The starting design is a 91-residue helical minibinder that lays its fourth helix across the strands of its target, a LuxR family transcriptional regulator from Actinomycetes, while its first helix meets nearby loops. The structures and effects on binding described here all come from computation, not experiment.

Target sequence: MESVSLTSLAEEQLKAARAAHSGRASHTLHGGHTHELRQTVVALLAGHELSEHDSPGQASLQVLQGHVHLTAGDAGWDGKTGDYVVIPPQRHSLQAVDDSVVLLTVFKSLPSV

Starting binder sequence: DFPFDKYSMRQKRLLMKALIDIYDEAERLIKEGKSLDSIFAFAARKARRSRAHSIILKELQRYAKENNASAEEVKKRIQKMEDELFVLLYL

In silico complex, binder last:
Amino acid sequence: MESVSLTSLAEEQLKAARAAHSGRASHTLHGGHTHELRQTVVALLAGHELSEHDSPGQASLQVLQGHVHLTAGDAGWDGKTGDYVVIPPQRHSLQAVDDSVVLLTVFKSLPSV
Amino acid sequence: DFPFDKYSMRQKRLLMKALIDIYDEAERLIKEGKSLDSIFAFAARKARRSRAHSIILKELQRYAKENNASAEEVKKRIQKMEDELFVLLYL
């Protein structure tokens, strides 16, 4: 049984984001390119944006700390610490209103049997 | 941090494939007791027909030189690059 403190990891990723020219950092908690389930912690500094991405399929976002704005088509969502959203299966963008850390969970389904 | 932002989404997808390809080979070579140079040789062979592999190889060589990195540390660098690029492709 392996475990990690999401609170501690979030603070580590914010420090890394502040040192990065991009204003972001990430760390995969679970999974990789051979797994169906992948969970990644993402830190994004205030004013930074991830925009117009490919749909990840089945995905959710948990706000570990801060304030983010998710846009998909005409819909918008503001998430703060403790909030959760299912990412729509369409192109979307994510803005950090404040220095923020989120947990991204992605599932890529198996082929139909 | 690697400057993935300057690449198009199509180029980012190709870079992801190259990262995965090099990671999988690095893991196999390390388990076989092979050197860091064998990882670079693999990536260099692929780079002859793949700009994405060439871009990744150049970064891994820079990283290894600046940090006197082991093969395991280079593999960890690939994983960290995969983590960042995954976010850019899917979030």

The binder's terminal Leu91 nestles among target Val42, Leu50, Leu61, Leu94 and Leu104. Binder Val87 shares this hydrophobic patch, with Phe86 and Tyr90 packing nearby. Elsewhere, binder Asp5 and Arg13 form salt bridges with target Arg24 and Asp54, respectively, and binder Ile20, Tyr23, Asp24 and Glu82 gather around target His33.

The first mutant changes glutamate 84 to histidine, leucine 89 to threonine and leucine 91 to isoleucine, and the predicted result is a loss of binding relative to the start. His84, like the glutamate, only grazes target Ser26, and Thr89 loses a backbone hydrogen bond to target Asp54. Ile91 keeps target Leu50, Leu104 and His53 but gives up Val42, Leu61, Leu94 and His92. A β-branched side chain may fit this pocket poorly, although that change is not isolated. The starting design remains the current lead.

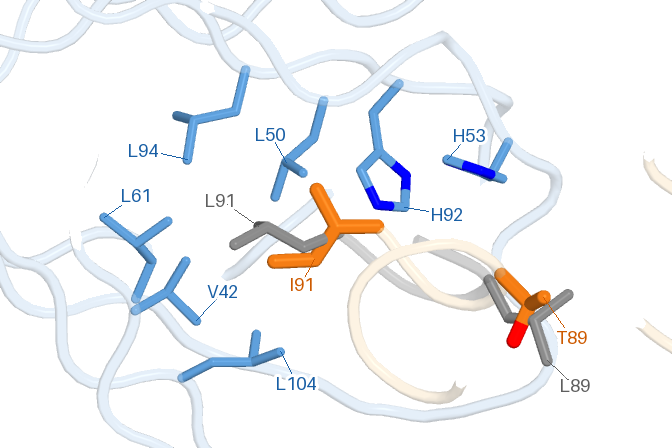
Leucine 91 to isoleucine and leucine 89 to threonine near target Leu50, His53 and Leu104, with old side chains gray, new ones orange and target residues blue. Here and below, any dashes link polar atoms that lie close in one sampled model; only those that persist from model to model count as bonds in the text.

For isoleucine 20 to threonine, glutamate 82 to threonine and tyrosine 90 to leucine, the prediction is greatly reduced binding. In the current lead, Ile20 and Glu82 engage target His33, and Tyr90 rests against target Pro56 and Lys108. The mutant cannot be placed reliably on the target, so the idea that its smaller side chains leave both sites underfilled is only an inference.

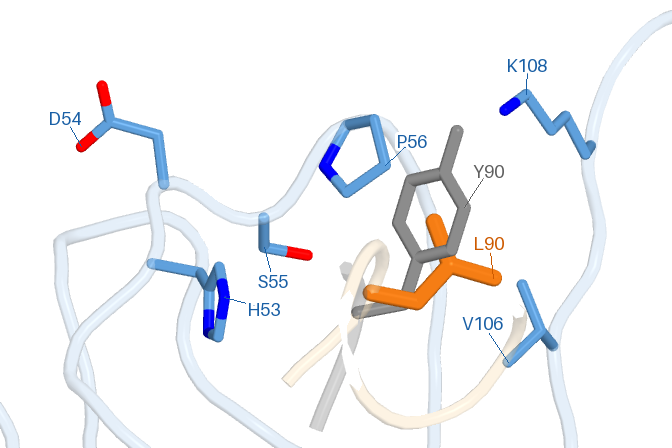
Tyrosine 90 to leucine beside target Pro56, Val106 and Lys108.

Isoleucine 20 to glutamine is expected to leave binding about unchanged. Glutamine lies against target His33 as isoleucine does, suggesting that this contact need not be strictly hydrophobic. Binder Tyr23 and Glu82 both let go of that histidine at no evident net cost. The change is not adopted here.

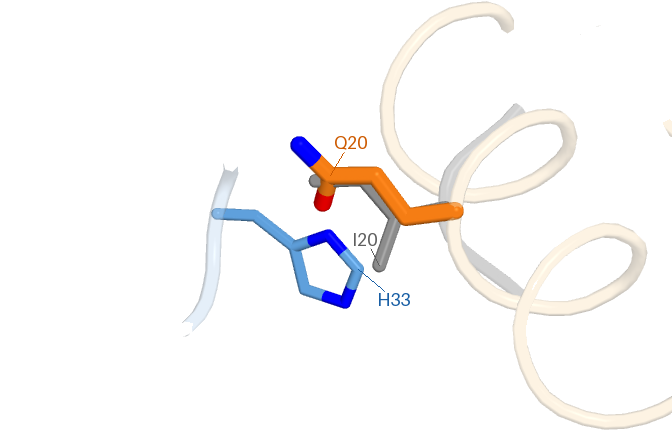
Isoleucine 20 to glutamine beside target His33.

In silico, phenylalanine 86 to isoleucine with leucine 91 to histidine looks like a severe downgrade. No dependable bound arrangement emerges. The mutant removes the ring that covers target Arg38 and Val106 and offers a polar imidazole to the leucine-rich pocket, and either could be responsible.

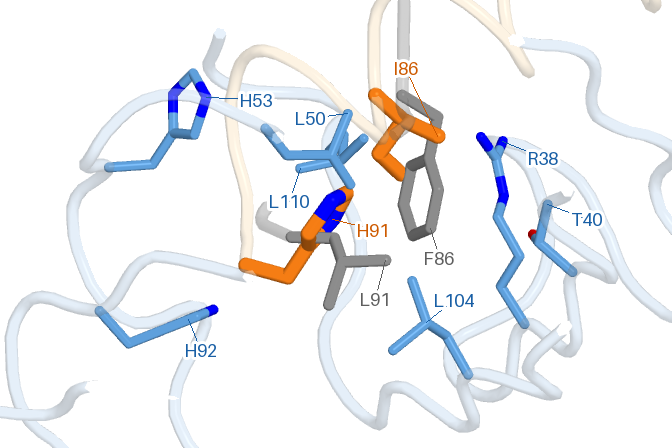
Leucine 91 to histidine and phenylalanine 86 to isoleucine near target Arg38, Leu50 and Leu104.

Once glutamate 82 to lysine, glutamate 84 to arginine and leucine 89 to phenylalanine are introduced, the modelled interaction weakens sharply. Beforehand, Glu82 hydrogen-bonds to target His33, Glu84 brushes target Ser26, and the Leu89 backbone pairs with target Asp54. The mutant's placement is too uncertain to assign contacts, but swapping acids for bases near target Arg24 and Arg38 plausibly causes repulsion.

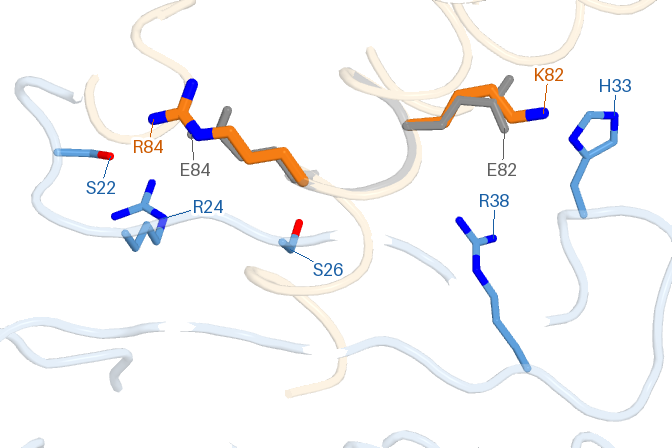
Glutamate 82 to lysine and glutamate 84 to arginine, overlaid on the current lead's pose near target Arg24, His33 and Arg38.

With valine 87 to threonine on the binder, predicted binding is down. Val87 sits against target Val42 and Leu50, whereas Thr87 meets target His53 in a different binding arrangement. Threonine has nearly valine's shape, with a hydroxyl replacing a methyl, so the hydrophobic patch appears to disfavor the added polarity.

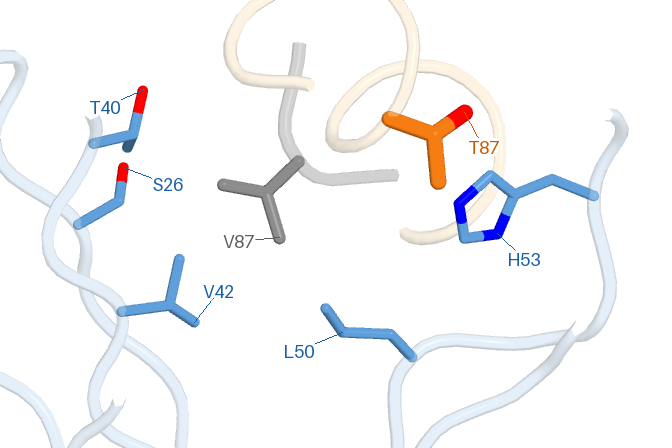
Valine 87 to threonine near target Val42, Leu50 and His53.

Binding is next examined for phenylalanine 40 to leucine, glutamine 79 to lysine and glutamate 84 to aspartate, and the computed result is a gain. Lys79 hydrogen-bonds to the backbone of target Gly31, where glutamine has no lasting contact, and the shorter Asp84 turns a glancing approach to target Ser26 into a hydrogen bond. Position 40 stays off the interface. The new polar contacts are a likely explanation, though no single change can be credited. This mutant becomes the current lead.

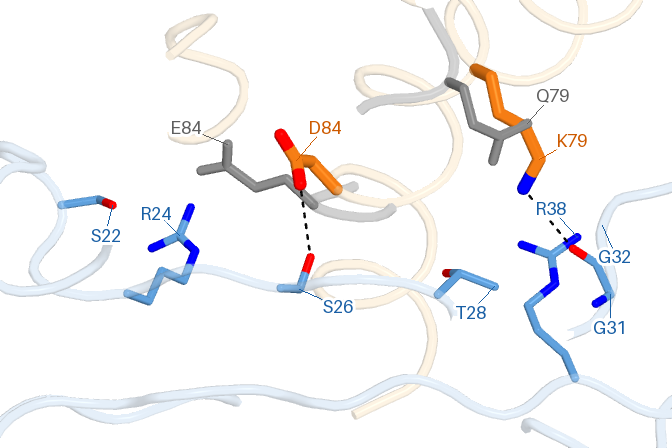
Glutamine 79 to lysine and glutamate 84 to aspartate near target Ser26, Thr28 and Gly31.

For isoleucine 20 to glutamine on this new background, the prediction is enhanced binding. Gln20 again keeps the packing on target His33, and binder Tyr23 and Glu82 again release it. This time binder Asp83 gains a salt bridge with target Arg38 and a hydrogen bond to the backbone of target Thr28, while binder Lys79 leaves target Gly31 and approaches the like-charged Arg38. Since the same change is neutral in the starting design, the benefit probably lies in this rearrangement. Gln20 is carried forward.

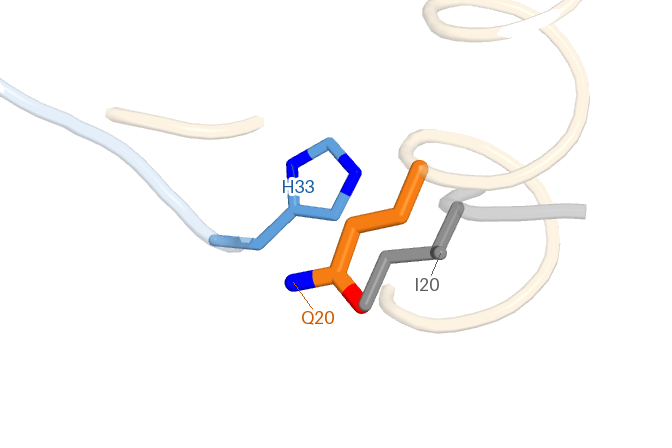
Isoleucine 20 to glutamine next to target His33.

Arginine 13 to histidine, aspartate 83 to valine and tyrosine 90 to tryptophan are together expected to weaken binding. His13 loses the salt bridge to target Asp54. Val83 merely packs against target Ser26, forfeiting the aspartate's bonds to Ser26, Thr28 and Arg38. Trp90 keeps target Pro56 and Lys108 and trades Asp54 and Ser55 for Val106 and a backbone bond to His92. The lost polar pairings seem to outweigh anything the larger ring adds.

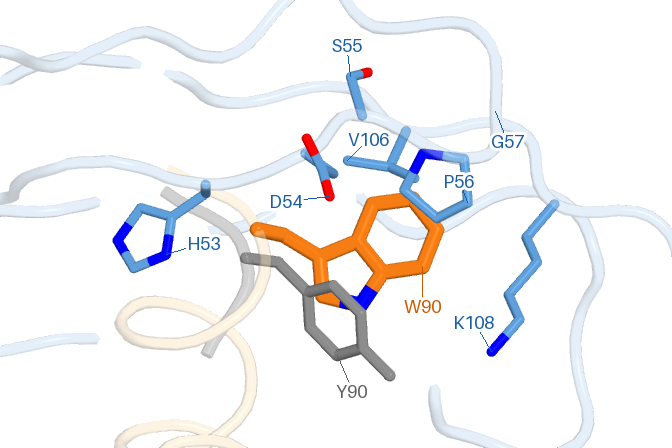
Tyrosine 90 to tryptophan among target Pro56, Val106 and Lys108.

In silico, lysine 75 to leucine looks like an upgrade. Neither side chain holds a contact with the target, and binder Tyr90 actually loses its packing on target Lys108, so the contacts do not explain the gain. Leu75 joins the current lead.

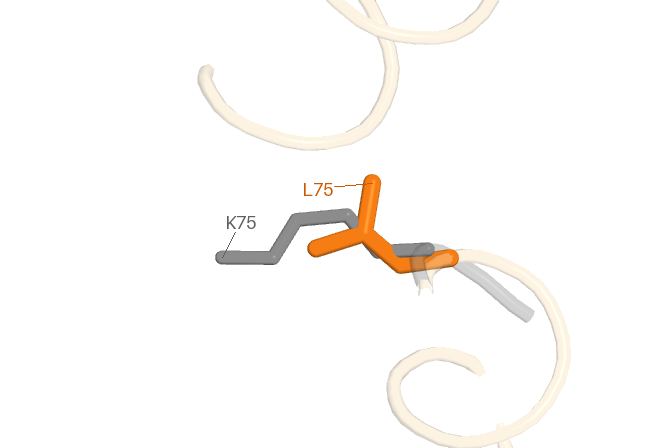
Lysine 75 to leucine, with no target residue near enough to draw.

Once arginine 48 to lysine and arginine 77 to glutamate are introduced, the modelled interaction strengthens. Neither position engages the target before or after. Elsewhere, binder Asp1 gains a hydrogen bond to the backbone of target Ser22, and binder Arg13 and Lys79 settle against target Asp54 and Thr28, respectively, while binder Asp84 loses its bond to target Ser26. The effect is presumably indirect, and both changes are kept.

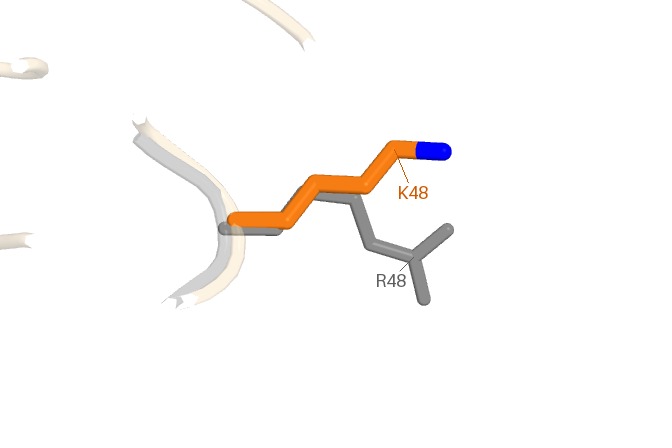
Arginine 48 to lysine, with no target residue near enough to draw.

With aspartate 5 to glutamine and phenylalanine 86 to aspartate on the binder, predicted binding is far below that of the current lead. Gln5 reduces the salt bridge with target Arg24 to a hydrogen bond. Asp86 forms a salt bridge with target Arg38 but gives up the ring's packing on Arg38 and Val106, and binder Arg13 parts from target Asp54. A new charge pair apparently cannot repay these combined losses.

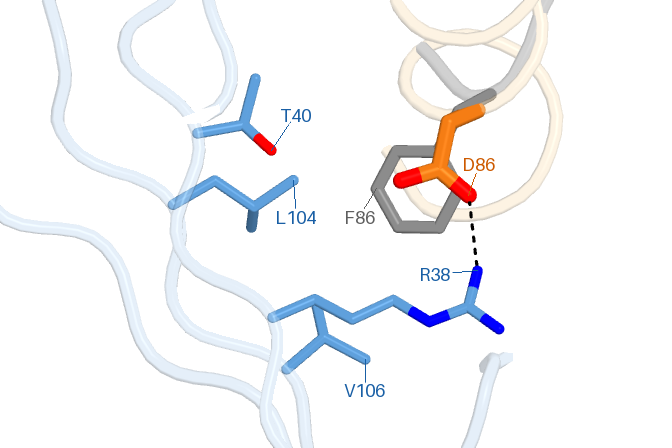
Phenylalanine 86 to aspartate near target Arg38 and Val106.

Binding is examined for aspartate 1 to glutamine with leucine 91 to glycine, and the computed result is a large loss. Gln1 abandons the aspartate's hold on target Ala20, His21 and Ser22. Gly91, having no side chain, vacates the hydrophobic pocket and makes only a backbone hydrogen bond to target His53. The binder shifts, and its Met9 and Arg13 disengage, suggesting that one or both termini help to position it.

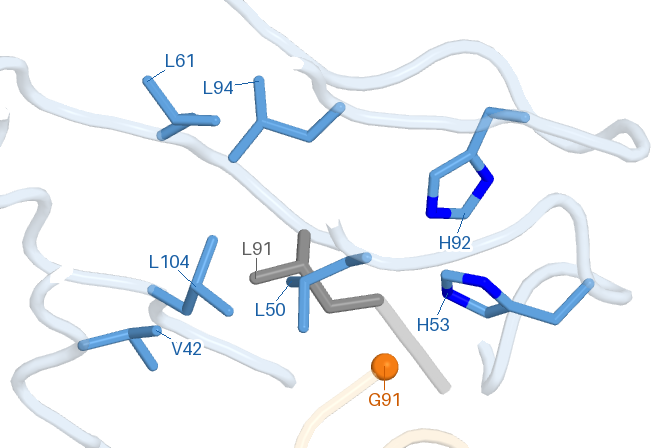
Leucine 91 to glycine among target Val42, Leu50, Leu61, Leu94 and Leu104.

For aspartate 83 to tyrosine, leucine 88 to histidine and tyrosine 90 to glutamine, the prediction is much weaker binding. In the current lead, Asp83 bonds to target Thr28 and Arg38, Leu88 leans on target Arg24, and Tyr90 lies along target Asp54 through Pro56. The mutant finds no well-defined position, so the damage cannot be divided among the lost acid and the altered packing groups.

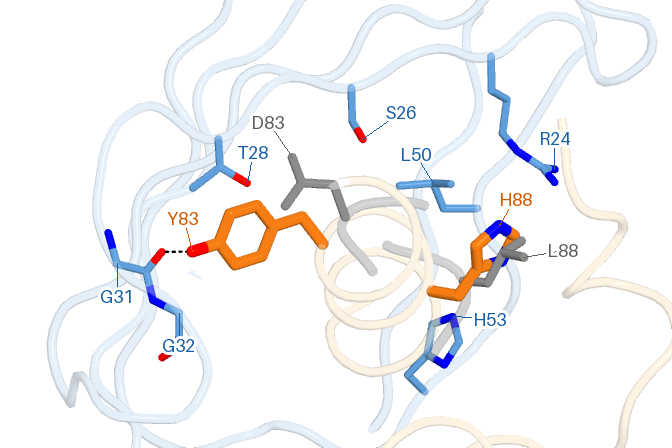
Aspartate 83 to tyrosine and leucine 88 to histidine near target Arg24, Thr28 and His53.

Glutamate 82 to leucine is expected to weaken binding. In the current lead, Glu82 forms a salt bridge with target Arg38, which leucine only skims. Binder Gln20 and Lys79 gain hydrogen bonds to target His33 and Thr28, respectively, but some packing is lost as well. This single change suggests that the negative charge at position 82 is useful.

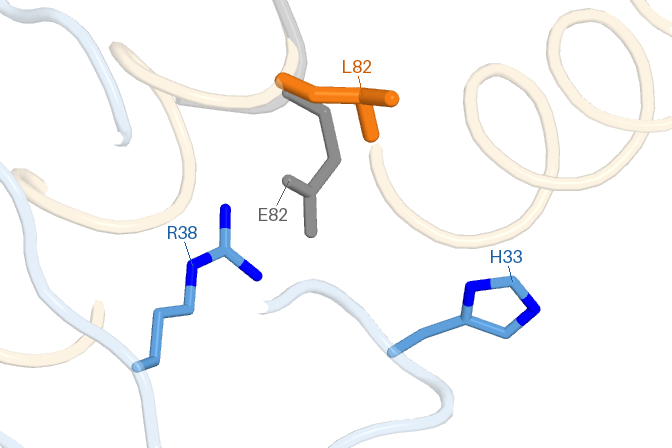
Glutamate 82 to leucine near target His33 and Arg38.

In silico, methionine 9 to arginine, glutamate 82 to methionine and aspartate 84 to glutamate together look like a major downgrade. Position 9 trades packing on target His53 for a salt bridge with Asp54. Met82 rests on target His33 instead of pairing with Arg38, and Glu84 preserves the aspartate's salt bridge with target Arg24. Removing the acid at 82 probably contributes, but the contacts do not fully explain the size of the loss.

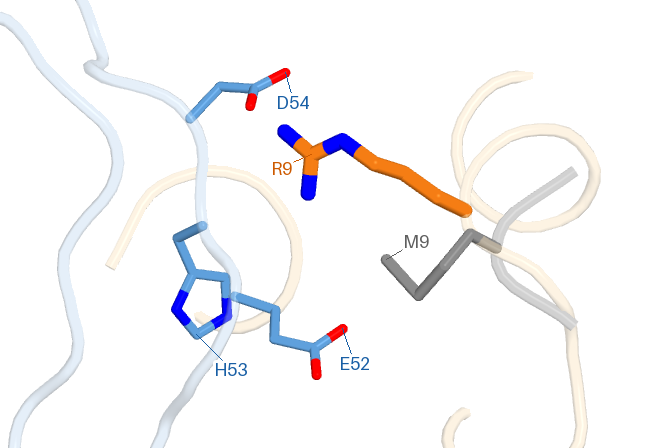
Methionine 9 to arginine beside target Glu52, His53 and Asp54.

With aspartate 84 to isoleucine on the binder, predicted binding falls steeply. The salt bridge with target Arg24 disappears, leaving a backbone hydrogen bond to target Ser26. Binder Lys79 also loses its packing on target Thr28, and binder Leu88 its backbone bond to target His53. Made alone, this change argues that a small acid suits the site much better than a branched hydrocarbon.

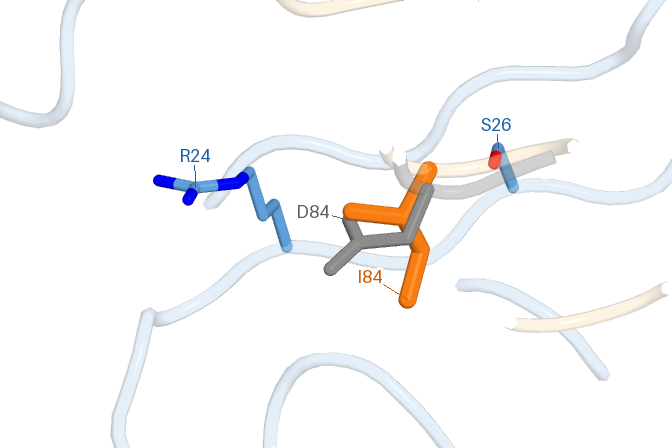
Aspartate 84 to isoleucine beside target Arg24 and Ser26.

The best design overall carries Gln20, Leu40, Lys48, Leu75, Glu77, Lys79 and Asp84. Its interface is modelled with confidence, and it is predicted to bind far better than the start.

Final binder sequence: DFPFDKYSMRQKRLLMKALQDIYDEAERLIKEGKSLDSILAFAARKAKRSRAHSIILKELQRYAKENNASAEEVLKEIKKMEDDLFVLLYL

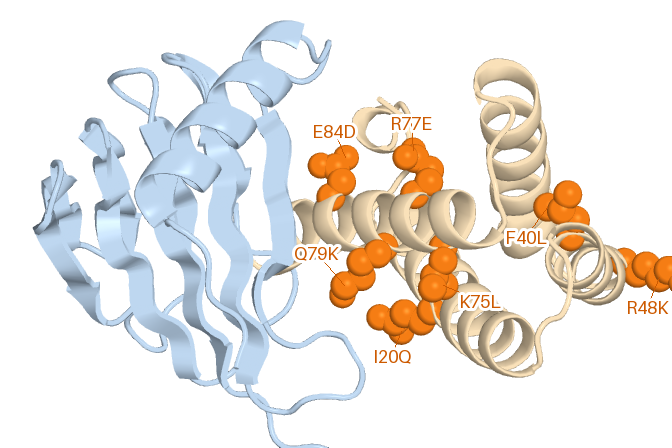
The whole final complex, with the target pale blue, the binder pale orange and side chains that differ from the start as orange spheres.

The predictions favor a binder whose C-terminal segment supplies hydrophobic packing: leucine at 91 for the target's aliphatic pocket, nonpolar valine at 87 beside it, and aromatic rings at 86 and 90. Only Val87 is tested alone, so the other preferences rest on contacts and combined changes. They also favor acids at binder positions 82 and 83 facing target Arg38, and aspartate at 84 facing target Arg24, with the clearest evidence at 82 and 84. At the edges, the favored design keeps Asp1, Asp5 and Arg13 with their polar partners, while Gln20 helps only in context and changes away from the interface can add further gains. The predictions argue against polar residues on the hydrophobic patch, against shrinking or reshaping the terminal leucine, and against nonpolar or basic replacements for the acids that meet the target's arginines.